# Designing a nanobody against a Kordiimonas DUF6491 family protein

Target, possibly one domain of the full protein: MMKALGTALVSCALVATAAAASDKGRDPEKVTKELAKYEQTGETKACIKVSRIRNTKVLDDYTIIFNGRNKTSYLVNLENRCHGLGFEESIAYTVRAGSLCRSDIFSVINRGGGFIRSTCGFASFEVMKKLPKDQQKNQPAQSE

Starting nanobody, numbered sequentially along the chain: EVQLVESGGGLVQAGGSLRLSCVASGINISNRALAWYRQPPGNERDWVATILRSIKMYADSVKGRFTVSRDNAKNTLYLQMNSLEPEDTATYYCWDMDNDIWGQGTLVTVSS

Structure prediction before any mutation:
């Protein structure tokens, strides 16, 4: 008489299937959906003024957007995986001389307990402009 | 009706190169998020690269070897694949994220 071990770690296999496209800490669909709201200006900055940042949006382990004034935003594509960044979506950093610069250190903060999960370095800041909402939506192409 | 048609797949030896094309109709690709995905035999579909206006993103496994680009005049998305490896063997798909439209795919086989 064998007990059905029933063990079912089949649910783990389904999770692995969903994660296969985003392995190594990337979530390309989430990043692309968010970036569709912006256009690149082609400008890259080594530093940005912290007083100009209204909020921060973390998209995955590599991708941070700092939303600023006048529909200006800054995209940071990290050079190395920042473990836990995409899951926690919470960072802390020290500001020097009012600026945040490439290679400055930030900490990933556990959103439940507030402890430091990991420490990472910023990359350069790619300047973007937020598109008007009607340009962010999928538009039928039949008008041409 | 948005349509995407891939081409350029084939058999190539390891270390070789291929250029895939995805011809779009029903949309102007210059303003769209378009992506390349691939499905290795017996496996799920994996992200390869995305282009969104001037923004280009790559999976870590292809970064430095693959380049995504587009020709707005031809309304065509490209994937230049260099230094191909046997693990690049897959059916390659073009995807329009906004309309959730996939092409039919083009098979790439990399022999060692």
């Amino acid at each position: 008489m064998m007990k059905a071990l029933g063990t079912a770690l089949v649910s783990c296999a389904l999770v692995a299937t969903a994660a296969a496209a985003s392995d190594k800490g990337r979530d390309p669909e989430k990043v692309t959906k968010e970036l569709a709201k912006y256009e690149q200006t082609g400008e890259t900055k080594a530093c940005i003024k912290v007083s100009r940042i209204r909020n921060t949006k973390v998209l995955d382990d590599y991708t941070i957007i700092f939303n600023g004034r006048n529909k200006t935003s800054y995209l940071v594509n990290l050079e190395n995986r920042c473990h836990g960044l995409g899951f926690e979506e919470s960072i802390a950093y020290t500001v020097r001389a009012g600026s945040l610069c490439r290679s400055d250190i930030f900490s990933v903060i556990n959103r439940g307990g507030g402890f430091i999960r990991s420490t990472c370095g910023f990359a350069s800041f790619e300047v973007m402009k937020k598109l008007p909402k009607d340009q962010q939506k999928n538009q039928p192409a039949q008008s041409e | 009706e948005v349509q995407l048609v891939e081409s350029g797949g084939g058999l190539v030896q390891a270390g070789g190169s291929l250029r895939l094309s995805c011809v779009a109709s029903g949309i102007n690709i210059s303003n769209r998020a378009l992506a390349w995905y691939r499905q290795p035999p017996g496996n799920e579909r994996d992200w390869v690269a995305t282009i969104l206006r001037s923004i280009k993103m790559y999976a870590d496994s292809v970064k430095g070897r693959f380049t995504v680009s587009r020709d707005n005049a031809k309304n065509t998305l490209y994937l230049q694949m260099n230094s191909l490896e046997p693990e690049d063997t897959a059916t390659y798909y073009c995807w329009d994220m906004d309309n959730d439209i996939w092409g039919q795919g083009t098979l790439v086989t990399v022999s060692s």

All structures and binding effects here were computed rather than measured.

## CDR1 and the tip of CDR2

When Arg32Ala and Arg53Pro were introduced into the template, initially the starting nanobody, predicted binding was greatly weakened. The binder's Arg32 had rested against target Asn138, and its Arg53 had hydrogen-bonded to the target backbone at Leu35, Ala36 and Tyr38. Proline cannot donate hydrogen bonds, which may have mattered, but the candidate could not be placed reliably enough to tell.

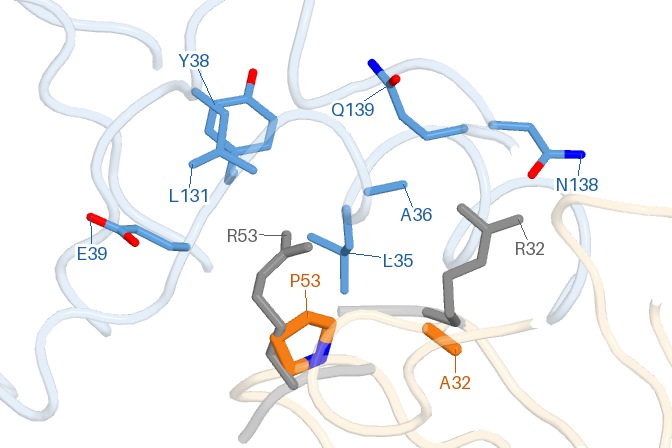
Arg53Pro and Arg32Ala laid onto the earlier pose near target Leu35, Ala36, Tyr38 and Asn138, with old side chains gray, new ones orange and target residues blue. In every panel, a dashed line is a polar contact in that particular model; only those that persist from model to model count as bonds in the text.

## CDR3 and the target helix

With Ser30Arg, Met97Gln and Asp100Lys in place, predicted binding rose. Met97 had simply lain against target Glu29, Thr32 and Lys33, whereas Gln97 hydrogen-bonded to Thr32 and the Glu29 backbone. Lys100 formed a new salt bridge to Glu29, and the binder's Trp95 gained a hydrogen bond to it. Arg30 found no steady partner. Polar groups seemed to suit this part of the helix, and the candidate became the template.

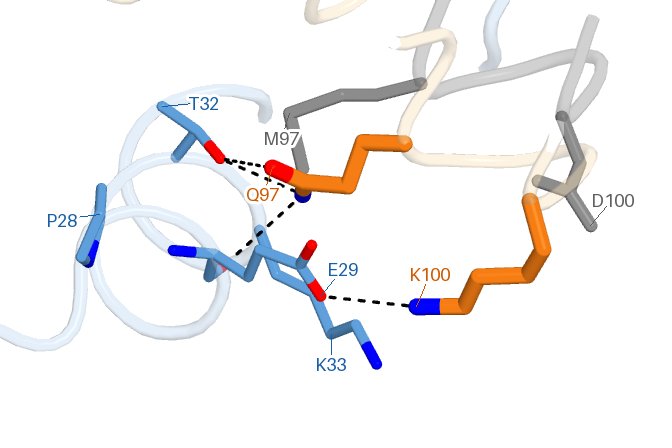
Met97Gln and Asp100Lys beside target Pro28, Glu29, Thr32 and Lys33.

Carrying Arg30Leu, Ala33His and Asp98Asn, the binder was predicted to bind far worse than the template. Ala33 had just grazed target Thr32, and Asp98 had hydrogen-bonded to target Asn138. Histidine may have been too bulky beside the helix, though without a dependable pose this remained a guess.

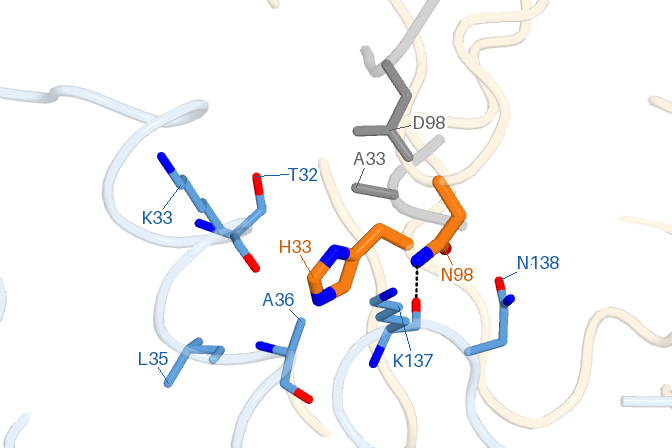
Ala33His and Asp98Asn near target Thr32, Lys137 and Asn138.

When Asn28Val, Leu52Ile and Gln97Met were introduced, modelled binding was weakened. Val28 still touched target Ala141, and Ile52 kept leucine's contacts while adding target Leu35. Restoring methionine, however, removed the hydrogen bonds at binder position 97, and Trp95 lost its bond to target Glu29. Those losses offered the likeliest explanation.

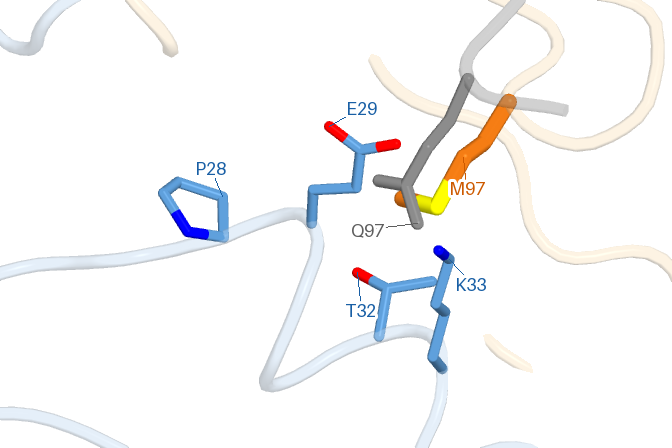
Gln97Met beside target Glu29, Thr32 and Lys33.

## CDR2 between helix and strands

With Asn28Asp, Asn31Ser and Ser54Pro in place, predicted binding fell. The CDR1 replacements gave up contact with target Ala141 and Asn138. Pro54 sat closer against target Gln40 than serine had, but the binder's Leu52 and Arg53 both lost their hold on target Ala36, perhaps because proline constrained the loop.

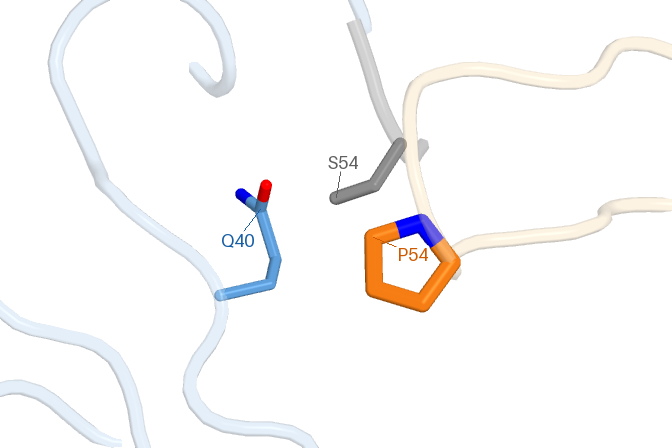
Ser54Pro next to target Gln40.

Carrying Leu52Phe, Tyr58Thr and Asp98Glu, the binder was expected to bind much like the template, which was kept. In a shifted pose, Phe52 covered target Leu35 as well as Thr32 and Ala36, while Thr58, like tyrosine, only brushed target Arg26. Glu98 traded a hydrogen bond to target Asn138 for contact with Pro140, and the binder's Asp60 lost its salt bridge to Arg26. Gains and losses may have cancelled.

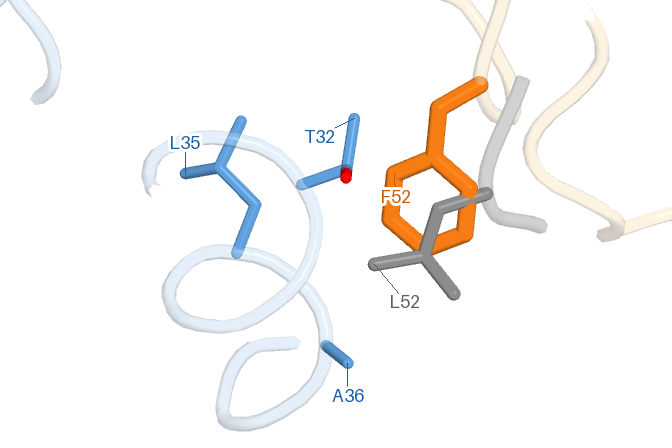
Leu52Phe against target Thr32, Leu35 and Ala36.

When Asn28Leu and Ile55Phe were introduced, predicted binding improved. Ile55 had touched target Leu35 and Gln40; the larger phenylalanine also reached Glu39, Leu75 and Met128. The neighbouring Ser54 gained a hydrogen bond to Gln40. Leu28 made no lasting contact, so the ring covering a largely hydrophobic patch was the more plausible cause. Both replacements entered the template.

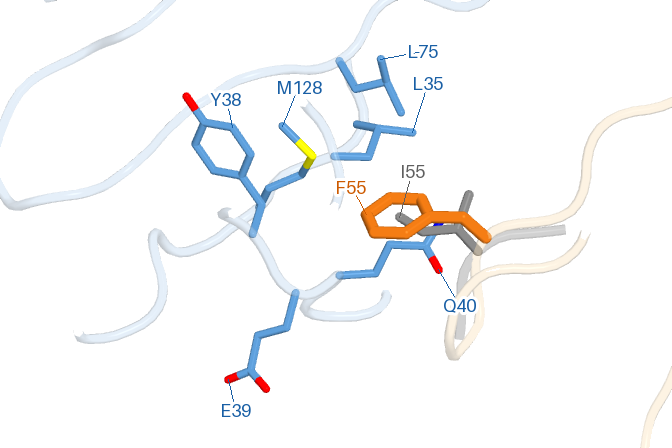
Ile55Phe among target Leu35, Gln40, Leu75 and Met128.

With Leu52Gly, Arg53Thr and Trp95Leu in place, computed binding fell sharply. Gly52 lost leucine's contacts along the target helix, and Leu95 could not reproduce tryptophan's hydrogen bond to target Glu29. The binder adopted a different pose, with Thr53 bonding to target Gln139 instead of the backbone at the helix end. Several apparent anchors had gone together, so none could be singled out.

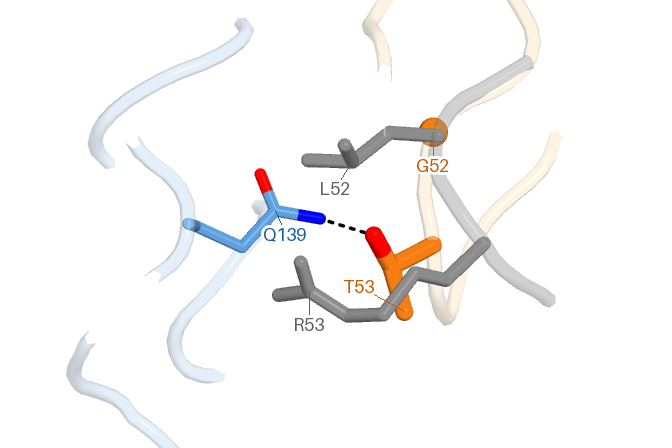
Arg53Thr and Leu52Gly with target Gln139, the old binder laid onto the new pose.

## CDR1, CDR2 and the target's C-terminal tail

Carrying Leu28Ile, Arg32Asn and Lys100Asp, the binder was predicted to bind about as well as the template, which stayed unchanged. Position 28 remained out of contact, Asn32 lost arginine's hydrogen bond to the target Gln139 backbone, and Asp100 lost the salt bridge to target Glu29. Both links looked dispensable, although the shifted pose added a possibly compensating bond from the Phe55 backbone to target Gln40.

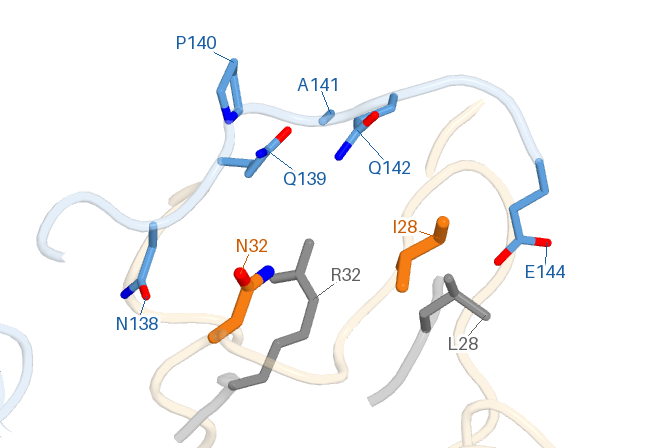
Arg32Asn and Leu28Ile near target Asn138, Gln139 and Ala141.

When Asn31Tyr, Arg53Leu and Asn99Leu were introduced, modelled binding was severely weakened. The asparagines had only skimmed the target's tail, and their successors made no steady contact. Leu53 lost arginine's bonds to the backbone of target Leu35, Ala36 and Tyr38, and the pose moved. Backbone carbonyls at a helix end welcome a positively charged donor, so this loss probably mattered most.

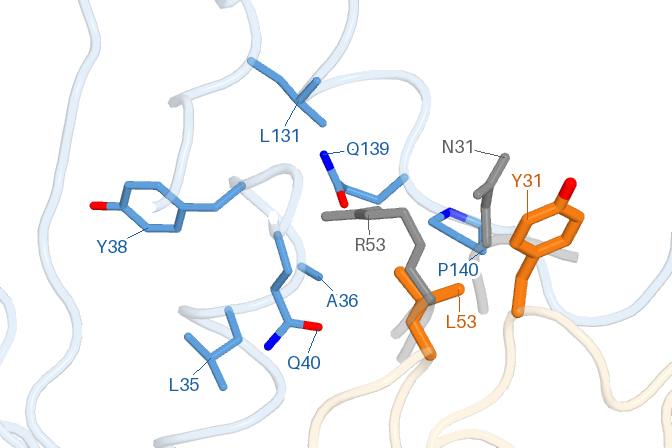
Arg53Leu and Asn31Tyr near target Leu35, Ala36, Tyr38 and Gln139.

With Arg32Asp, Lys56Ile and Met57Phe in place, predicted binding rose. As the pose shifted, Asp32 exchanged arginine's bond to target Gln139 for a salt bridge to Lys137. Met57 had touched target Pro28 and Val31, whereas Phe57 lay against Val31, Leu35 and Asn77, extending the hydrophobic cover beside Phe55. Position 56 stayed out of contact. Either the charge pair or the ring could have helped, and all three replacements were carried forward.

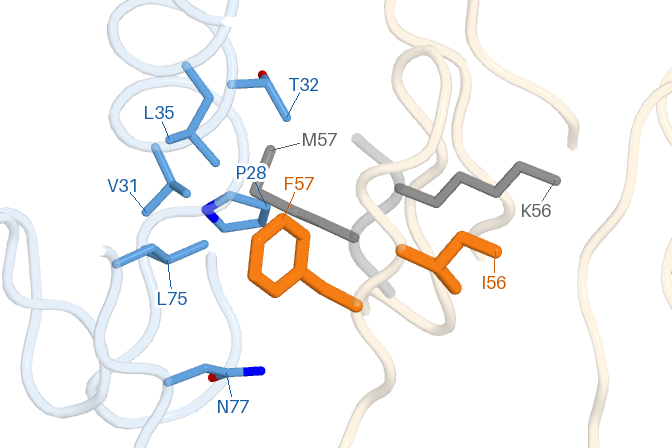
Met57Phe and Lys56Ile near target Val31, Leu35 and Asn77.

## The surface around target Leu35 and Gln40

Carrying Ser54Gln, Phe55Ser and Lys100Val, the binder was expected to bind far worse than the template. Gln54 lost serine's hydrogen bond to target Gln40. Ser55 bonded to Gln40 but gave up the ring's contacts with target Leu35, Tyr38, Leu75 and Met128, and the pose slid. Lys100 already lacked a steady partner, which pointed to the CDR2 replacements.

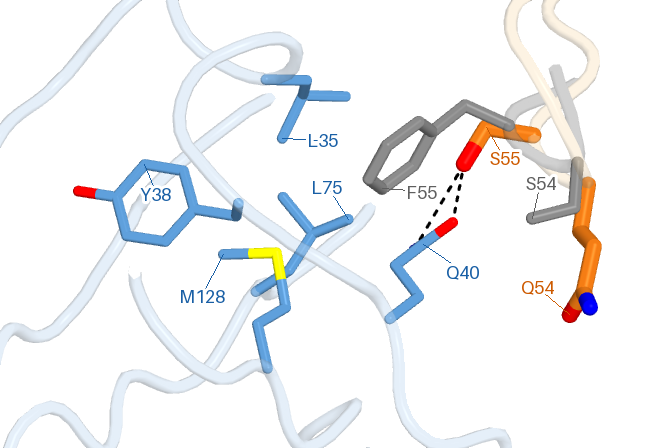
Phe55Ser and Ser54Gln beside target Leu35, Gln40, Leu75 and Met128.

When Leu52Val, Phe55Leu and Asp98Leu were introduced, predicted binding dropped steeply. The binder docked differently, with Val52 on target Ile109, Leu55 on Arg111 and Leu98 on Ala92, Tyr93 and Ile116. Shrinking the CDR2 side chains while removing Asp98's salt bridge to target Lys137 may have left too little to hold the earlier pose.

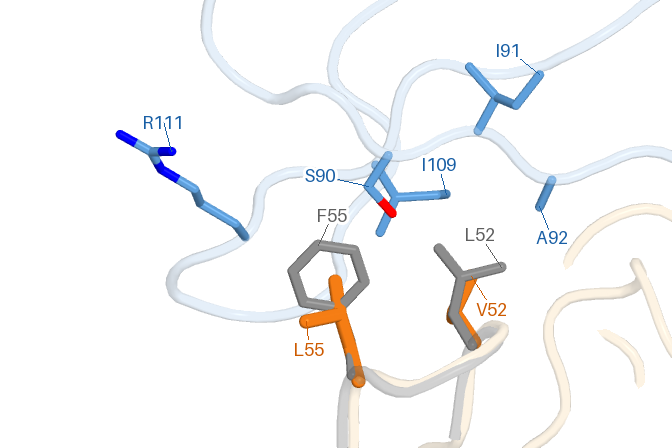
Phe55Leu and Leu52Val near target Ile109 and Arg111, the old binder laid onto the new pose.

With Phe55Arg and Lys100Asp in place, computed binding fell a long way. Arg55 stayed against target Gln40 and formed a salt bridge to Glu126, but left the hydrophobic patch as the pose shifted. Position 100 had no steady contact either way, and Lys100Asp had been tolerated earlier. The new charge pair was apparently a poor substitute for the ring.

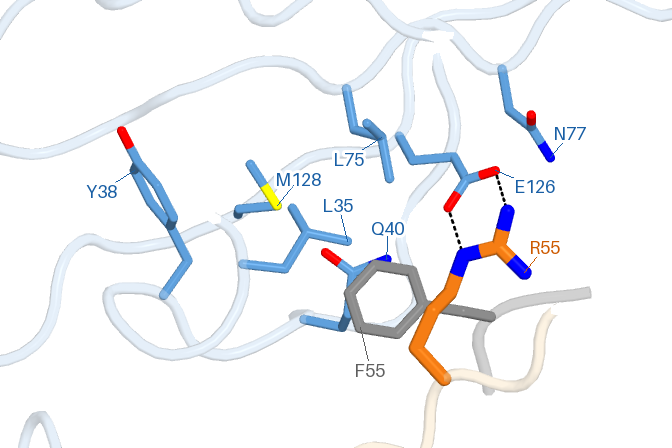
Phe55Arg among target Leu35, Gln40, Leu75, Glu126 and Met128.

Carrying Arg53Tyr and Trp95Lys, the binder was predicted to bind worse than the template. Tyr53 made only glancing contacts where arginine had bonded to the backbone of target Leu35 and Tyr38. Lys95 turned tryptophan's hydrogen bond to target Glu29 into a salt bridge, which seemingly did not make up for the losses.

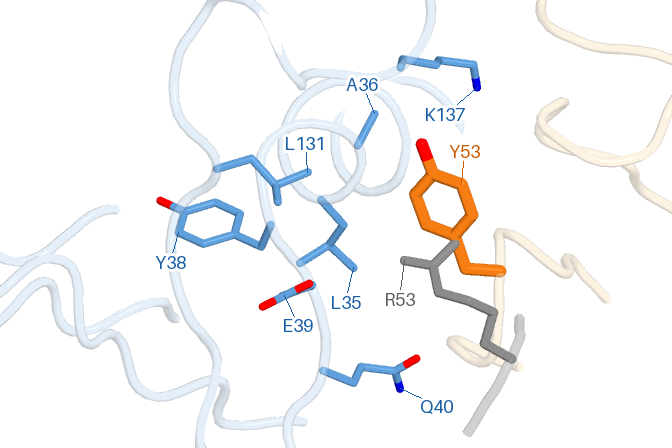
Arg53Tyr near target Leu35, Ala36, Tyr38 and Gln40.

When Phe55Tyr and Phe57Leu were introduced, modelled binding was weakened. The pose shifted, taking Tyr55 away from target Leu75 and Met128 to lie along Val31, Thr32 and Leu35. Leu57 touched target Arg26 instead of Val31, Leu35 and Asn77, and the binder's Asp60 let go of target Tyr62. The added hydroxyl, the smaller leucine or both may have spoiled the fit.

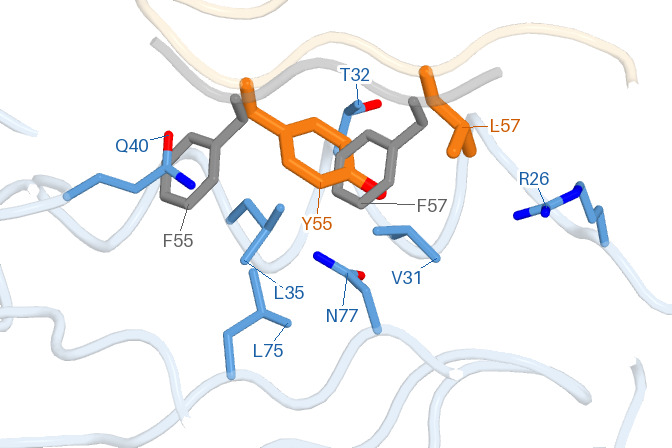
Phe55Tyr and Phe57Leu near target Arg26, Val31, Leu35 and Leu75.

## The complete interface

The best design was the template made with Arg32Asp, Lys56Ile and Met57Phe, which also retained Asn28Leu, Ser30Arg, Ile55Phe, Met97Gln and Asp100Lys. It was predicted to bind far better than the starting nanobody, with a confidently modelled interface.

Final sequence: EVQLVESGGGLVQAGGSLRLSCVASGILIRNDALAWYRQPPGNERDWVATILRSFIFYADSVKGRFTVSRDNAKNTLYLQMNSLEPEDTATYYCWDQDNKIWGQGTLVTVSS

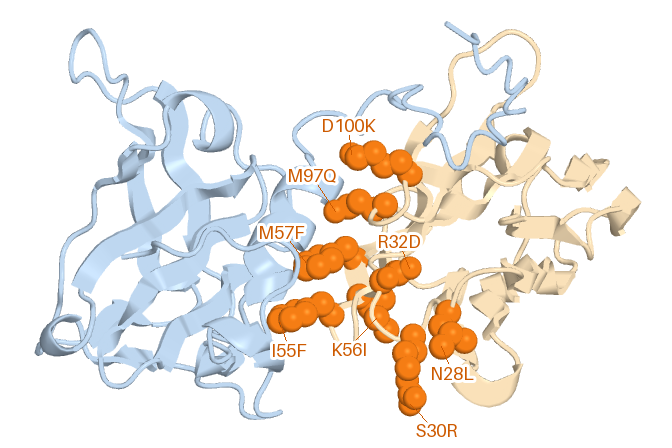
The final complex, with the target pale blue, the binder pale orange and side chains that differ from the start as orange spheres.

Although no replacement was tested alone, the predictions favored a hydrophobic CDR2 core: Phe55 over target Leu35, Leu75 and Met128, Phe57 beside Val31 and Leu35, and leucine or perhaps phenylalanine at binder position 52 against the helix. Around it they favored hydrogen bonds, from Arg53 to the target backbone at Leu35 and Tyr38, from Ser54 to Gln40, and from Trp95 and Gln97 to the Glu29 and Thr32 region.

At the edges, the binder's Asp32 and Asp98 paired with target Lys137, while its framework Trp47 and Asp60 engaged target Arg26. Binder positions 28, 30, 56 and 100 ended without steady contacts. The predictions argued against replacing Arg53, shrinking position 52, putting proline in CDR2, or trading Phe55 for a small, polar or charged side chain, even one offering a new salt bridge.